A tryptophan sits among basic side chains on a helix of the target, a polymerase beta nucleotidyltransferase domain-containing protein. Nearby, strands and a loop present a cluster of aspartates. What is called a binding effect here is a computational prediction, and the structures were likewise computed, not measured.

Target sequence: MKDDLRREIESALREENFTLVKIILFGSRARGNHTSESDWDILIVVKEQLSPVKKRDIWLKIYRALHRKFPGNSFDIIIKSEQEFESEKSVVNTISSEAMKEGILL

Starting design, a 69-residue minibinder: QPPLYSEEYYYVRGEILFRVQEIIETSPKDEVYAKVAELLDEFFSNGEYEEFKPAIKKEVERRLKKRLN

Backbone model:
Amino acid sequence: MKDDLRREIESALREENFTLVKIILFGSRARGNHTSESDWDILIVVKEQLSPVKKRDIWLKIYRALHRKFPGNSFDIIIKSEQEFESEKSVVNTISSEAMKEGILL
Amino acid sequence: QPPLYSEEYYYVRGEILFRVQEIIETSPKDEVYAKVAELLDEFFSNGEYEEFKPAIKKEVERRLKKRLN
Repeated sequence: MKDDLRREIESALREENFTLVKIILFGSRARGNHTSESDWDILIVVKEQLSPVKKRDIWLKIYRALHRKFPGNSFDIIIKSEQEFESEKSVVNTISSEAMKEGILL
Repeated sequence: QPPLYSEEYYYVRGEILFRVQEIIETSPKDEVYAKVAELLDEFFSNGEYEEFKPAIKKEVERRLKKRLN
């Protein structure tokens, strides 16, 4: 499942000319206290800066691809530029810092 | 009621969830619930996709609770 998730995300990003830096699984599935119905909480870090329009387009592309390919699963996706991730990962109570604390690289 | 896993359901749900995520990222915490309520009212105001509203509202509430609490 995890290798398949990476493959789908990487494919969608490549089609839209984004450079994947890393994918971090976080939340209950990373902590190991999840159920089969728990979200896949996924932080996607790309090299490029993200205009609002580009962010929307790539987010929707990935969201739709994951639900089509992996029916019966729930995905909670967050996309950040490398710049955003680096600036936020040391700031308390950010998604990036949560991902740094408990995350698993996909 | 149409199946919750239809392509159309995920298309509509995705549109809404992206905007919810934007609101979470760009708004003070104490404004998020009100802004999301306005989004949902506006999105469903013309009667389109009304069959999806209960399921989408439930999913939105679940995500807000996870992210804000």

The binder's first helix lay against the target's Trp59 and its neighbours Lys55, Arg56, Tyr63, Arg64 and His67. Its third helix offered arginine and lysine side chains to the target's Asp39, Asp41 and Asp76. Each mutant was made from the current lead, initially this starting design, and compared with it.

The first mutant, L17S, replaced a first-helix leucine that rested on the target's Tyr63. After L17S, the predicted affinity for the target was lower. The serine touched the target's Trp59 and Tyr63 and hydrogen-bonded to the latter, but the binder's Glu7 lost its salt bridge to the target's Arg68. A small polar group was probably a poor substitute for leucine beside aromatic rings.

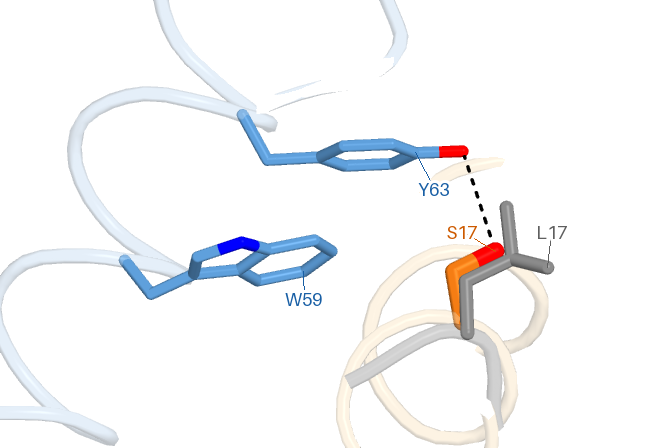
L17S beside the target's Trp59 and Tyr63, with the old side chain gray, the new one orange and target residues blue. Here and below, any dashes link polar atoms that lie close in one sampled model; only those that persist from model to model count as bonds in the text.

Y11K+R67Y changed Tyr11, which lay against the target's Arg64 and hydrogen-bonded to it through the backbone, and Arg67, which bridged to the target's Asp41 and Asp76 and touched Phe26 and Ile95. Computed affinity following this pair turned out much lower. Lys11 still touched Arg64 and Tyr67 hydrogen-bonded to Asp76, but the salt bridges from position 67 were gone. Removing a positive charge from the aspartates and adding one beside an arginine could both have hurt.

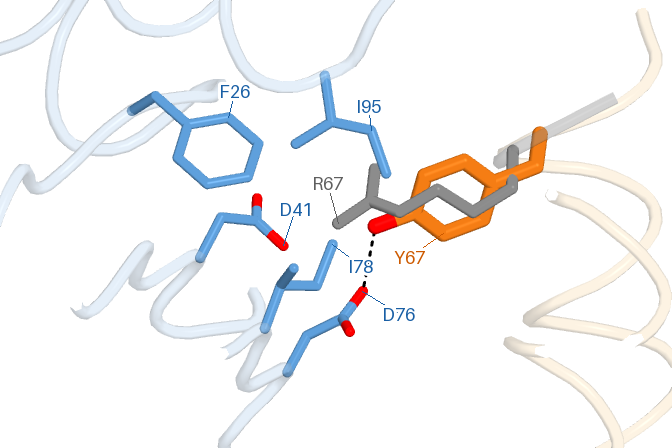
R67Y among the target's Phe26, Asp41, Asp76, Ile78 and Ile95.

E25M exchanged a first-helix glutamate that formed a salt bridge with the target's Lys55. In the presence of E25M, modelled binding appeared enhanced, and this mutant became the current lead. The methionine settled on the target's Ile78, while the binder's Glu22 took over the bridge to Lys55 and its Gln21 hydrogen-bonded to the backbone of the target's Ile77. The design seemed to gain a hydrophobic contact without giving up the charge pairing.

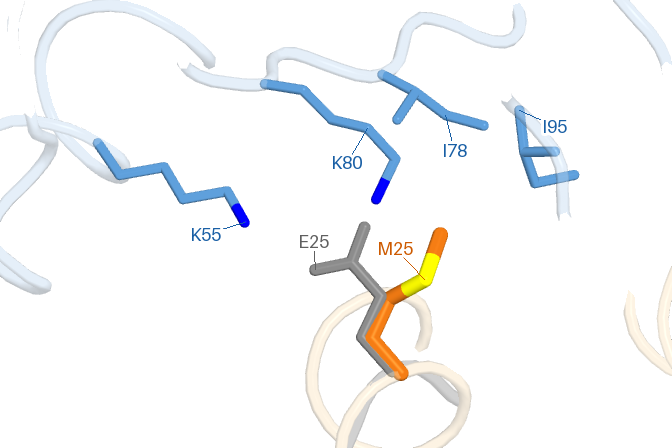
E25M with the target's Lys55, Ile78, Lys80 and Ile95.

Y10V+K66P altered Tyr10, which leaned on the target's His67, and Lys66, which paired with the target's Asp39, Asp41 and Asp76. After these mutations, the expected affinity was far lower. Val10 touched the target's Tyr63 and His67, whereas Pro66 made no lasting contact. Proline lacks both the charge and the backbone amide hydrogen that a helix uses, making it the likelier cause, although the mutations were not separated.

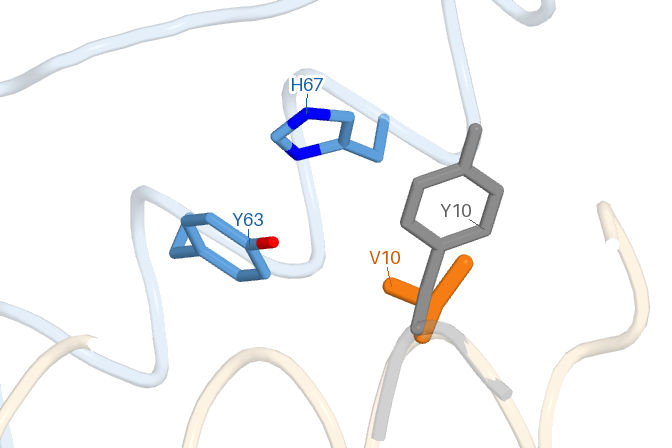
Y10V next to the target's Tyr63 and His67.

K66R put a different positive group in place of the same aspartate-bound lysine. Predicted affinity following K66R turned out lower. The arginine kept the salt bridges and also packed against the target's Asp39, so the contacts did not explain the decline. Perhaps the compact tip of lysine fitted the cluster better.

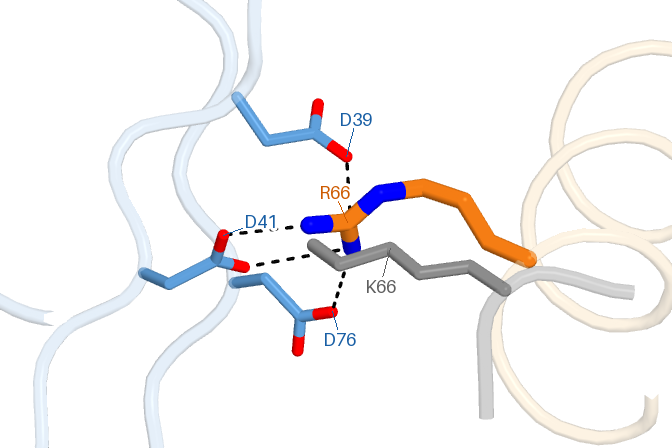
K66R facing the target's Asp39, Asp41 and Asp76.

Q1F changed the binder's N-terminal glutamine, which touched the target's Gly72. In the presence of Q1F, computed binding appeared essentially unaffected, and the current lead stayed. The phenylalanine found no stable partner, suggesting that this end of the chain contributed little.

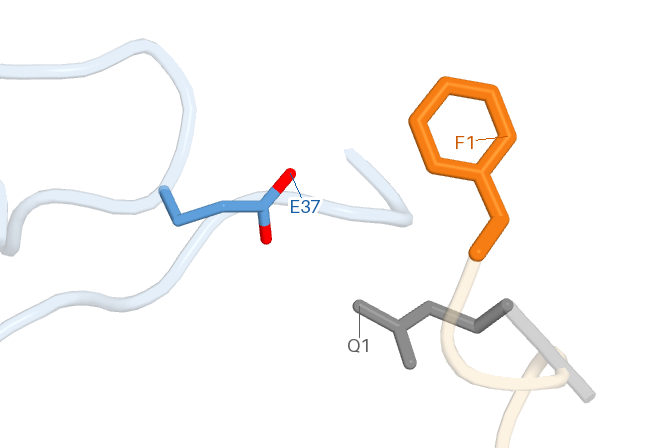
Q1F near the target's Glu37, with the old binder laid onto the new pose.

E15D+K66R shortened Glu15, which bridged to the target's Arg56 and Arg64, and again replaced Lys66 at the aspartates. After this pair, the predicted affinity was lower. Arg66 kept its salt bridges, but Asp15 only grazed the target's Arg56, Leu60 and Arg64. Aspartate apparently lacked the reach of glutamate, though K66R had scored poorly alone and the cost of E15D remained uncertain.

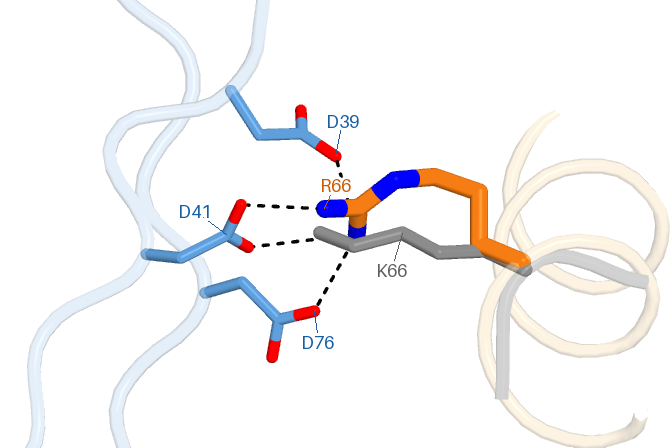
K66R, from the double mutant, with the target's Asp39, Asp41 and Asp76.

L17W enlarged the leucine that lay on the target's Tyr63. Modelled affinity following L17W turned out much lower. The new ring packed on the target's Trp59 instead, and the binder's Gln21 and Glu22 lost their links to the target's Ile77 and Lys55. Its bulk may have disturbed the seating of the helix. Together with L17S, this pointed to a preference for a medium-sized hydrophobic residue.

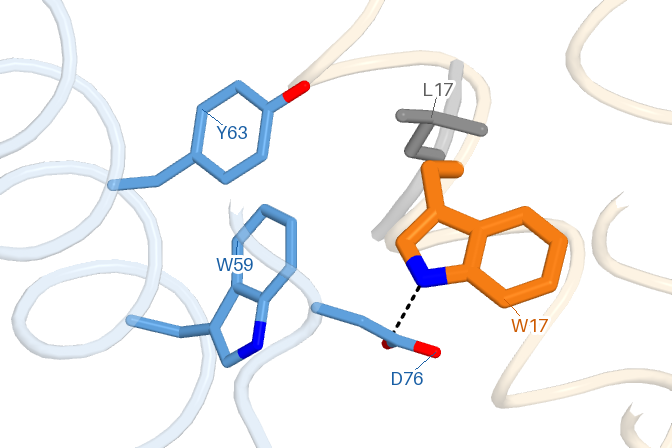
L17W with the target's Trp59, Tyr63 and Asp76.

R13F+M25V replaced Arg13, which in the current lead only brushed the target's Tyr63, His67 and Ser74, and Met25, which lay on the target's Ile78. In the presence of both, predicted binding appeared diminished. Phe13 scarcely met Tyr63, and Val25 had no steady partner. Valine was probably too short to reach Ile78, but the phenylalanine may have shared the blame.

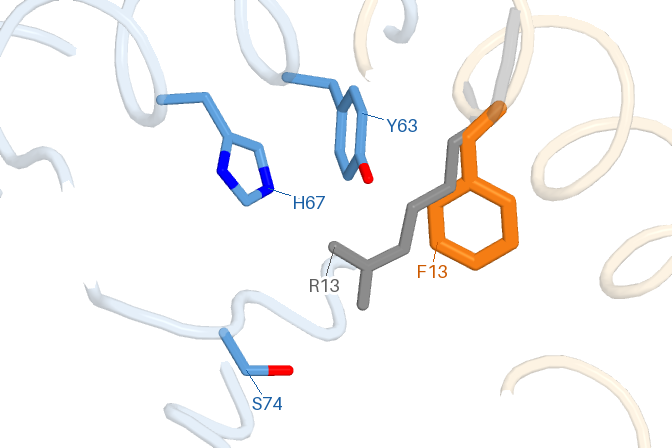
R13F near the target's Tyr63, His67 and Ser74.

R13E reversed the charge of that same loosely engaged arginine. After R13E, the computed affinity was higher, and the mutation joined E25M in the current lead. Glu13 hydrogen-bonded to the target's Tyr63, although the binder's Glu15 and Glu22 lost their bridges to the target's Arg64 and Lys55. Arg13 had also bonded to Tyr63 in the starting design, so the benefit may have come partly from placing a negative charge near a basic helix.

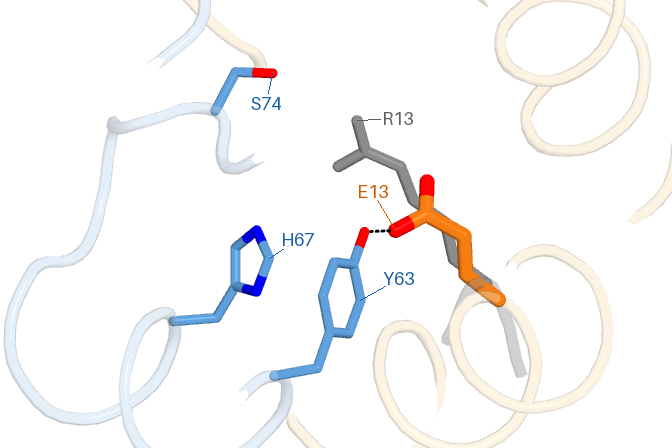
R13E with the target's Tyr63, His67 and Ser74.

K66N substituted a neutral amide for the lysine paired with the target's aspartates. Expected affinity following K66N turned out lower. The asparagine made only glancing contact with the target's Asp39 and formed no salt bridges. With arginine and proline also tested, the position seemed to need both the charge and the shape of lysine.

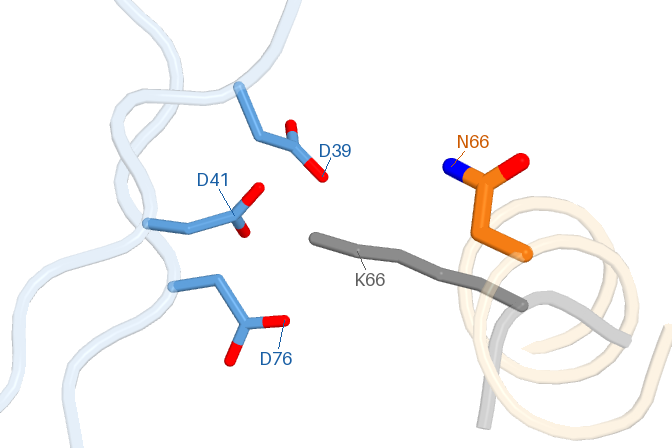
K66N opposite the target's Asp39, Asp41 and Asp76.

F18A removed the first-helix ring that packed against the target's Lys55, Arg56 and Trp59. In the presence of F18A, modelled binding appeared diminished. Alanine still touched the target's Arg56 and Trp59, as well as Leu60, but not Lys55. A methyl group presumably buried much less of the tryptophan and the neighbouring hydrocarbon stems than a ring did.

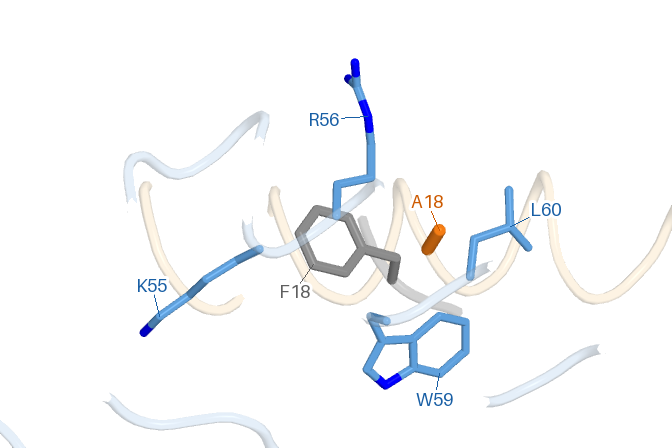
F18A with the target's Lys55, Arg56, Trp59 and Leu60.

F18I+R63M changed the same phenylalanine along with the binder's Arg63, which bridged to the target's Asp76 and hydrogen-bonded to the backbone of Phe75. After this pair, the predicted affinity was lower. Ile18 retained the target's Arg56 and Trp59 but not Lys55, and Met63 hardly reached Asp76. Either the smaller hydrophobic surface or the loss of arginine's polar bonds could have been responsible.

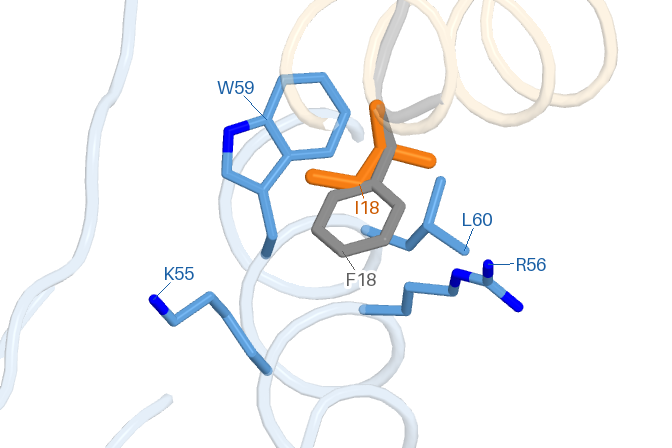
F18I against the target's Lys55, Arg56, Trp59 and Leu60.

F18R placed a charged side chain where Phe18 had covered the target's Lys55, Arg56 and Trp59. Computed affinity following F18R turned out far lower. The arginine lost contact with the tryptophan and lay close to the target's Arg56. Repulsion between like charges, added to the lost aromatic packing, would explain why it fared worse than alanine.

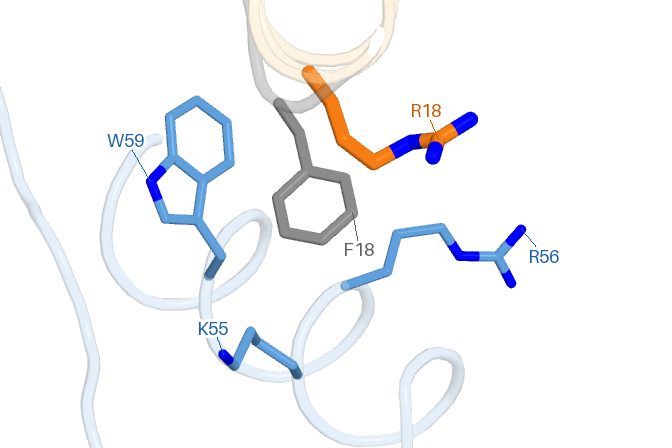
F18R with the target's Lys55, Arg56 and Trp59.

Q1E+F18P altered Gln1, which by then had a backbone hydrogen bond to the target's Glu37, and Phe18 in its place against the target's Trp59. In the presence of both, predicted binding appeared greatly diminished. The binder shifted on the target, Glu1 had no lasting contact, and Pro18 just skimmed the target's Arg56. The proline was the more plausible cause, since it removed the ring and could distort the helix.

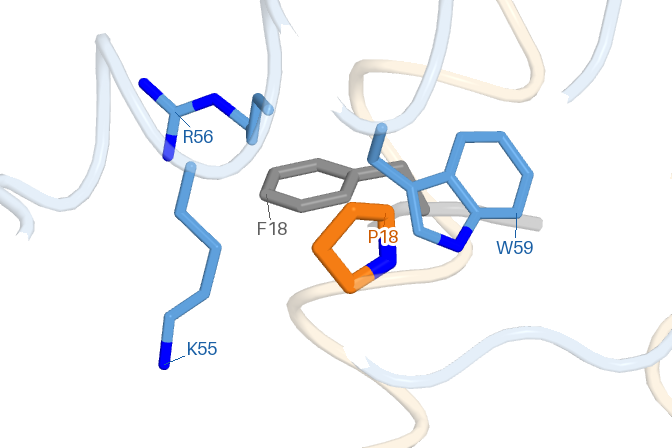
F18P near the target's Lys55, Arg56 and Trp59.

Q1N shortened the terminal glutamine that bonded to the target's Glu37. After Q1N, the modelled affinity was about the same, and the mutation was not kept. Asparagine preserved the hydrogen bond, as might be expected of an interaction made through the backbone.

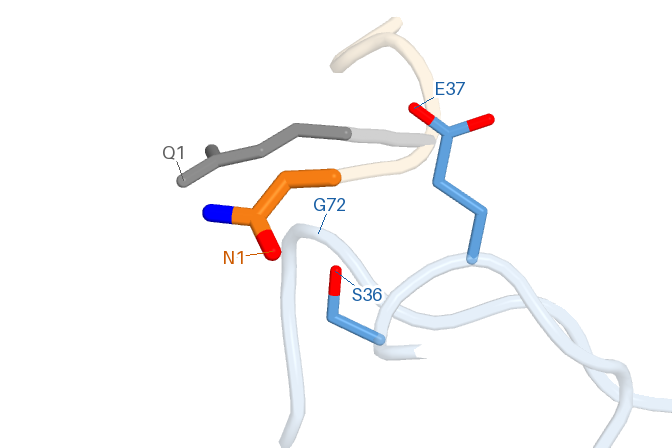
Q1N beside the target's Ser36, Glu37 and Gly72.

P2K replaced a proline in the N-terminal loop that touched the target's Glu37, Gly72 and Asn73. Predicted affinity following P2K turned out practically unchanged, so the current lead remained. Lys2 made a backbone-to-backbone hydrogen bond with the target's Gly72 and also touched Asn73 and Ser74. This exchange of peripheral contacts seemed to bring no net gain.

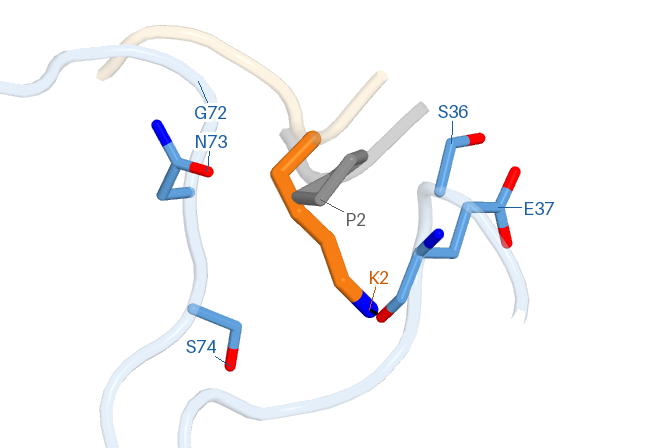
P2K with the target's Ser36, Glu37, Gly72, Asn73 and Ser74.

E38K reversed a charge on the binder's second helix, where Glu38 had no regular contact with the target. In the presence of E38K, computed binding appeared unaffected, and it was not adopted. The lysine made no contact either, and was probably too remote for its charge to matter.

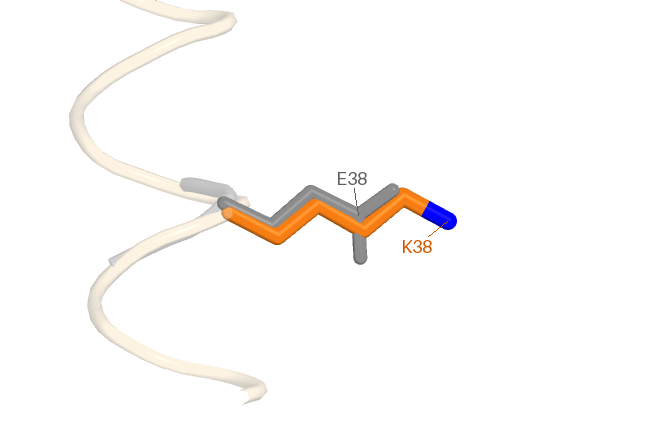
E38K, with no target residue close enough to be drawn.

Y11A+I16V trimmed Tyr11, which packed on the target's Arg64, and Ile16, a first-helix residue without a steady target partner. After this pair, the predicted affinity was higher, and both mutations entered the current lead. Ala11 still touched Arg64, and Val16 remained out of contact. The contacts did not account for the gain, and neither mutation could be credited alone.

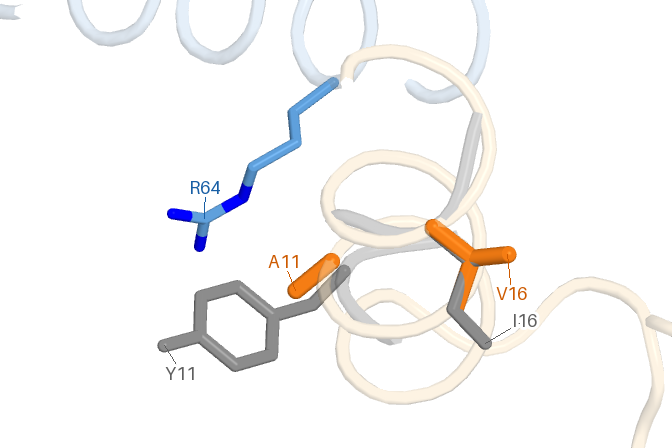
Y11A+I16V with the target's Arg64.

The best design overall carried Y11A+R13E+I16V+E25M. Its predicted binding was far better than that of the starting design, and its interface was modelled with confidence.

Final design: QPPLYSEEYYAVEGEVLFRVQEIIMTSPKDEVYAKVAELLDEFFSNGEYEEFKPAIKKEVERRLKKRLN

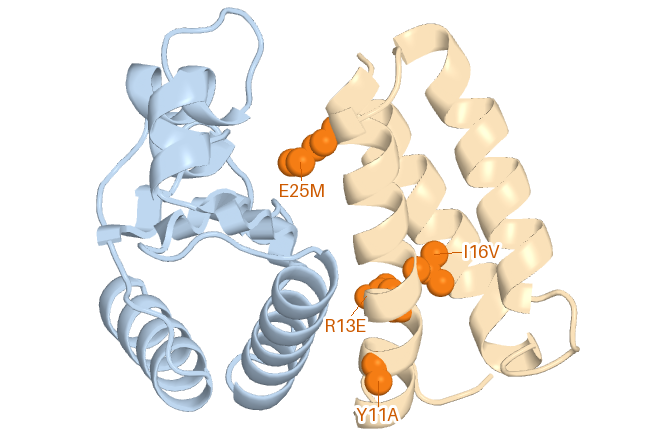
The final complex, with the target pale blue, the binder pale orange and side chains that differ from the start as orange spheres.

The predictions favored a binder that matched each part of this site. On the first helix, that meant phenylalanine at position 18 against the target's Trp59, leucine at 17, glutamate at 13 for the target's Tyr63, and a long hydrophobic side chain at 25 to reach the target's Ile78. Alanine sufficed at 11, at least alongside Val16. On the third helix, they favored positive charges facing the target's aspartates, specifically lysine at 66. The arginines at 63 and 67 also looked worth keeping, though each was replaced only in a double mutant.

The predictions disfavored a smaller or positively charged residue at 18, a small polar or very bulky one at 17, and mutants with proline in either contact helix. Single changes at the N-terminus and at position 38 made little computed difference.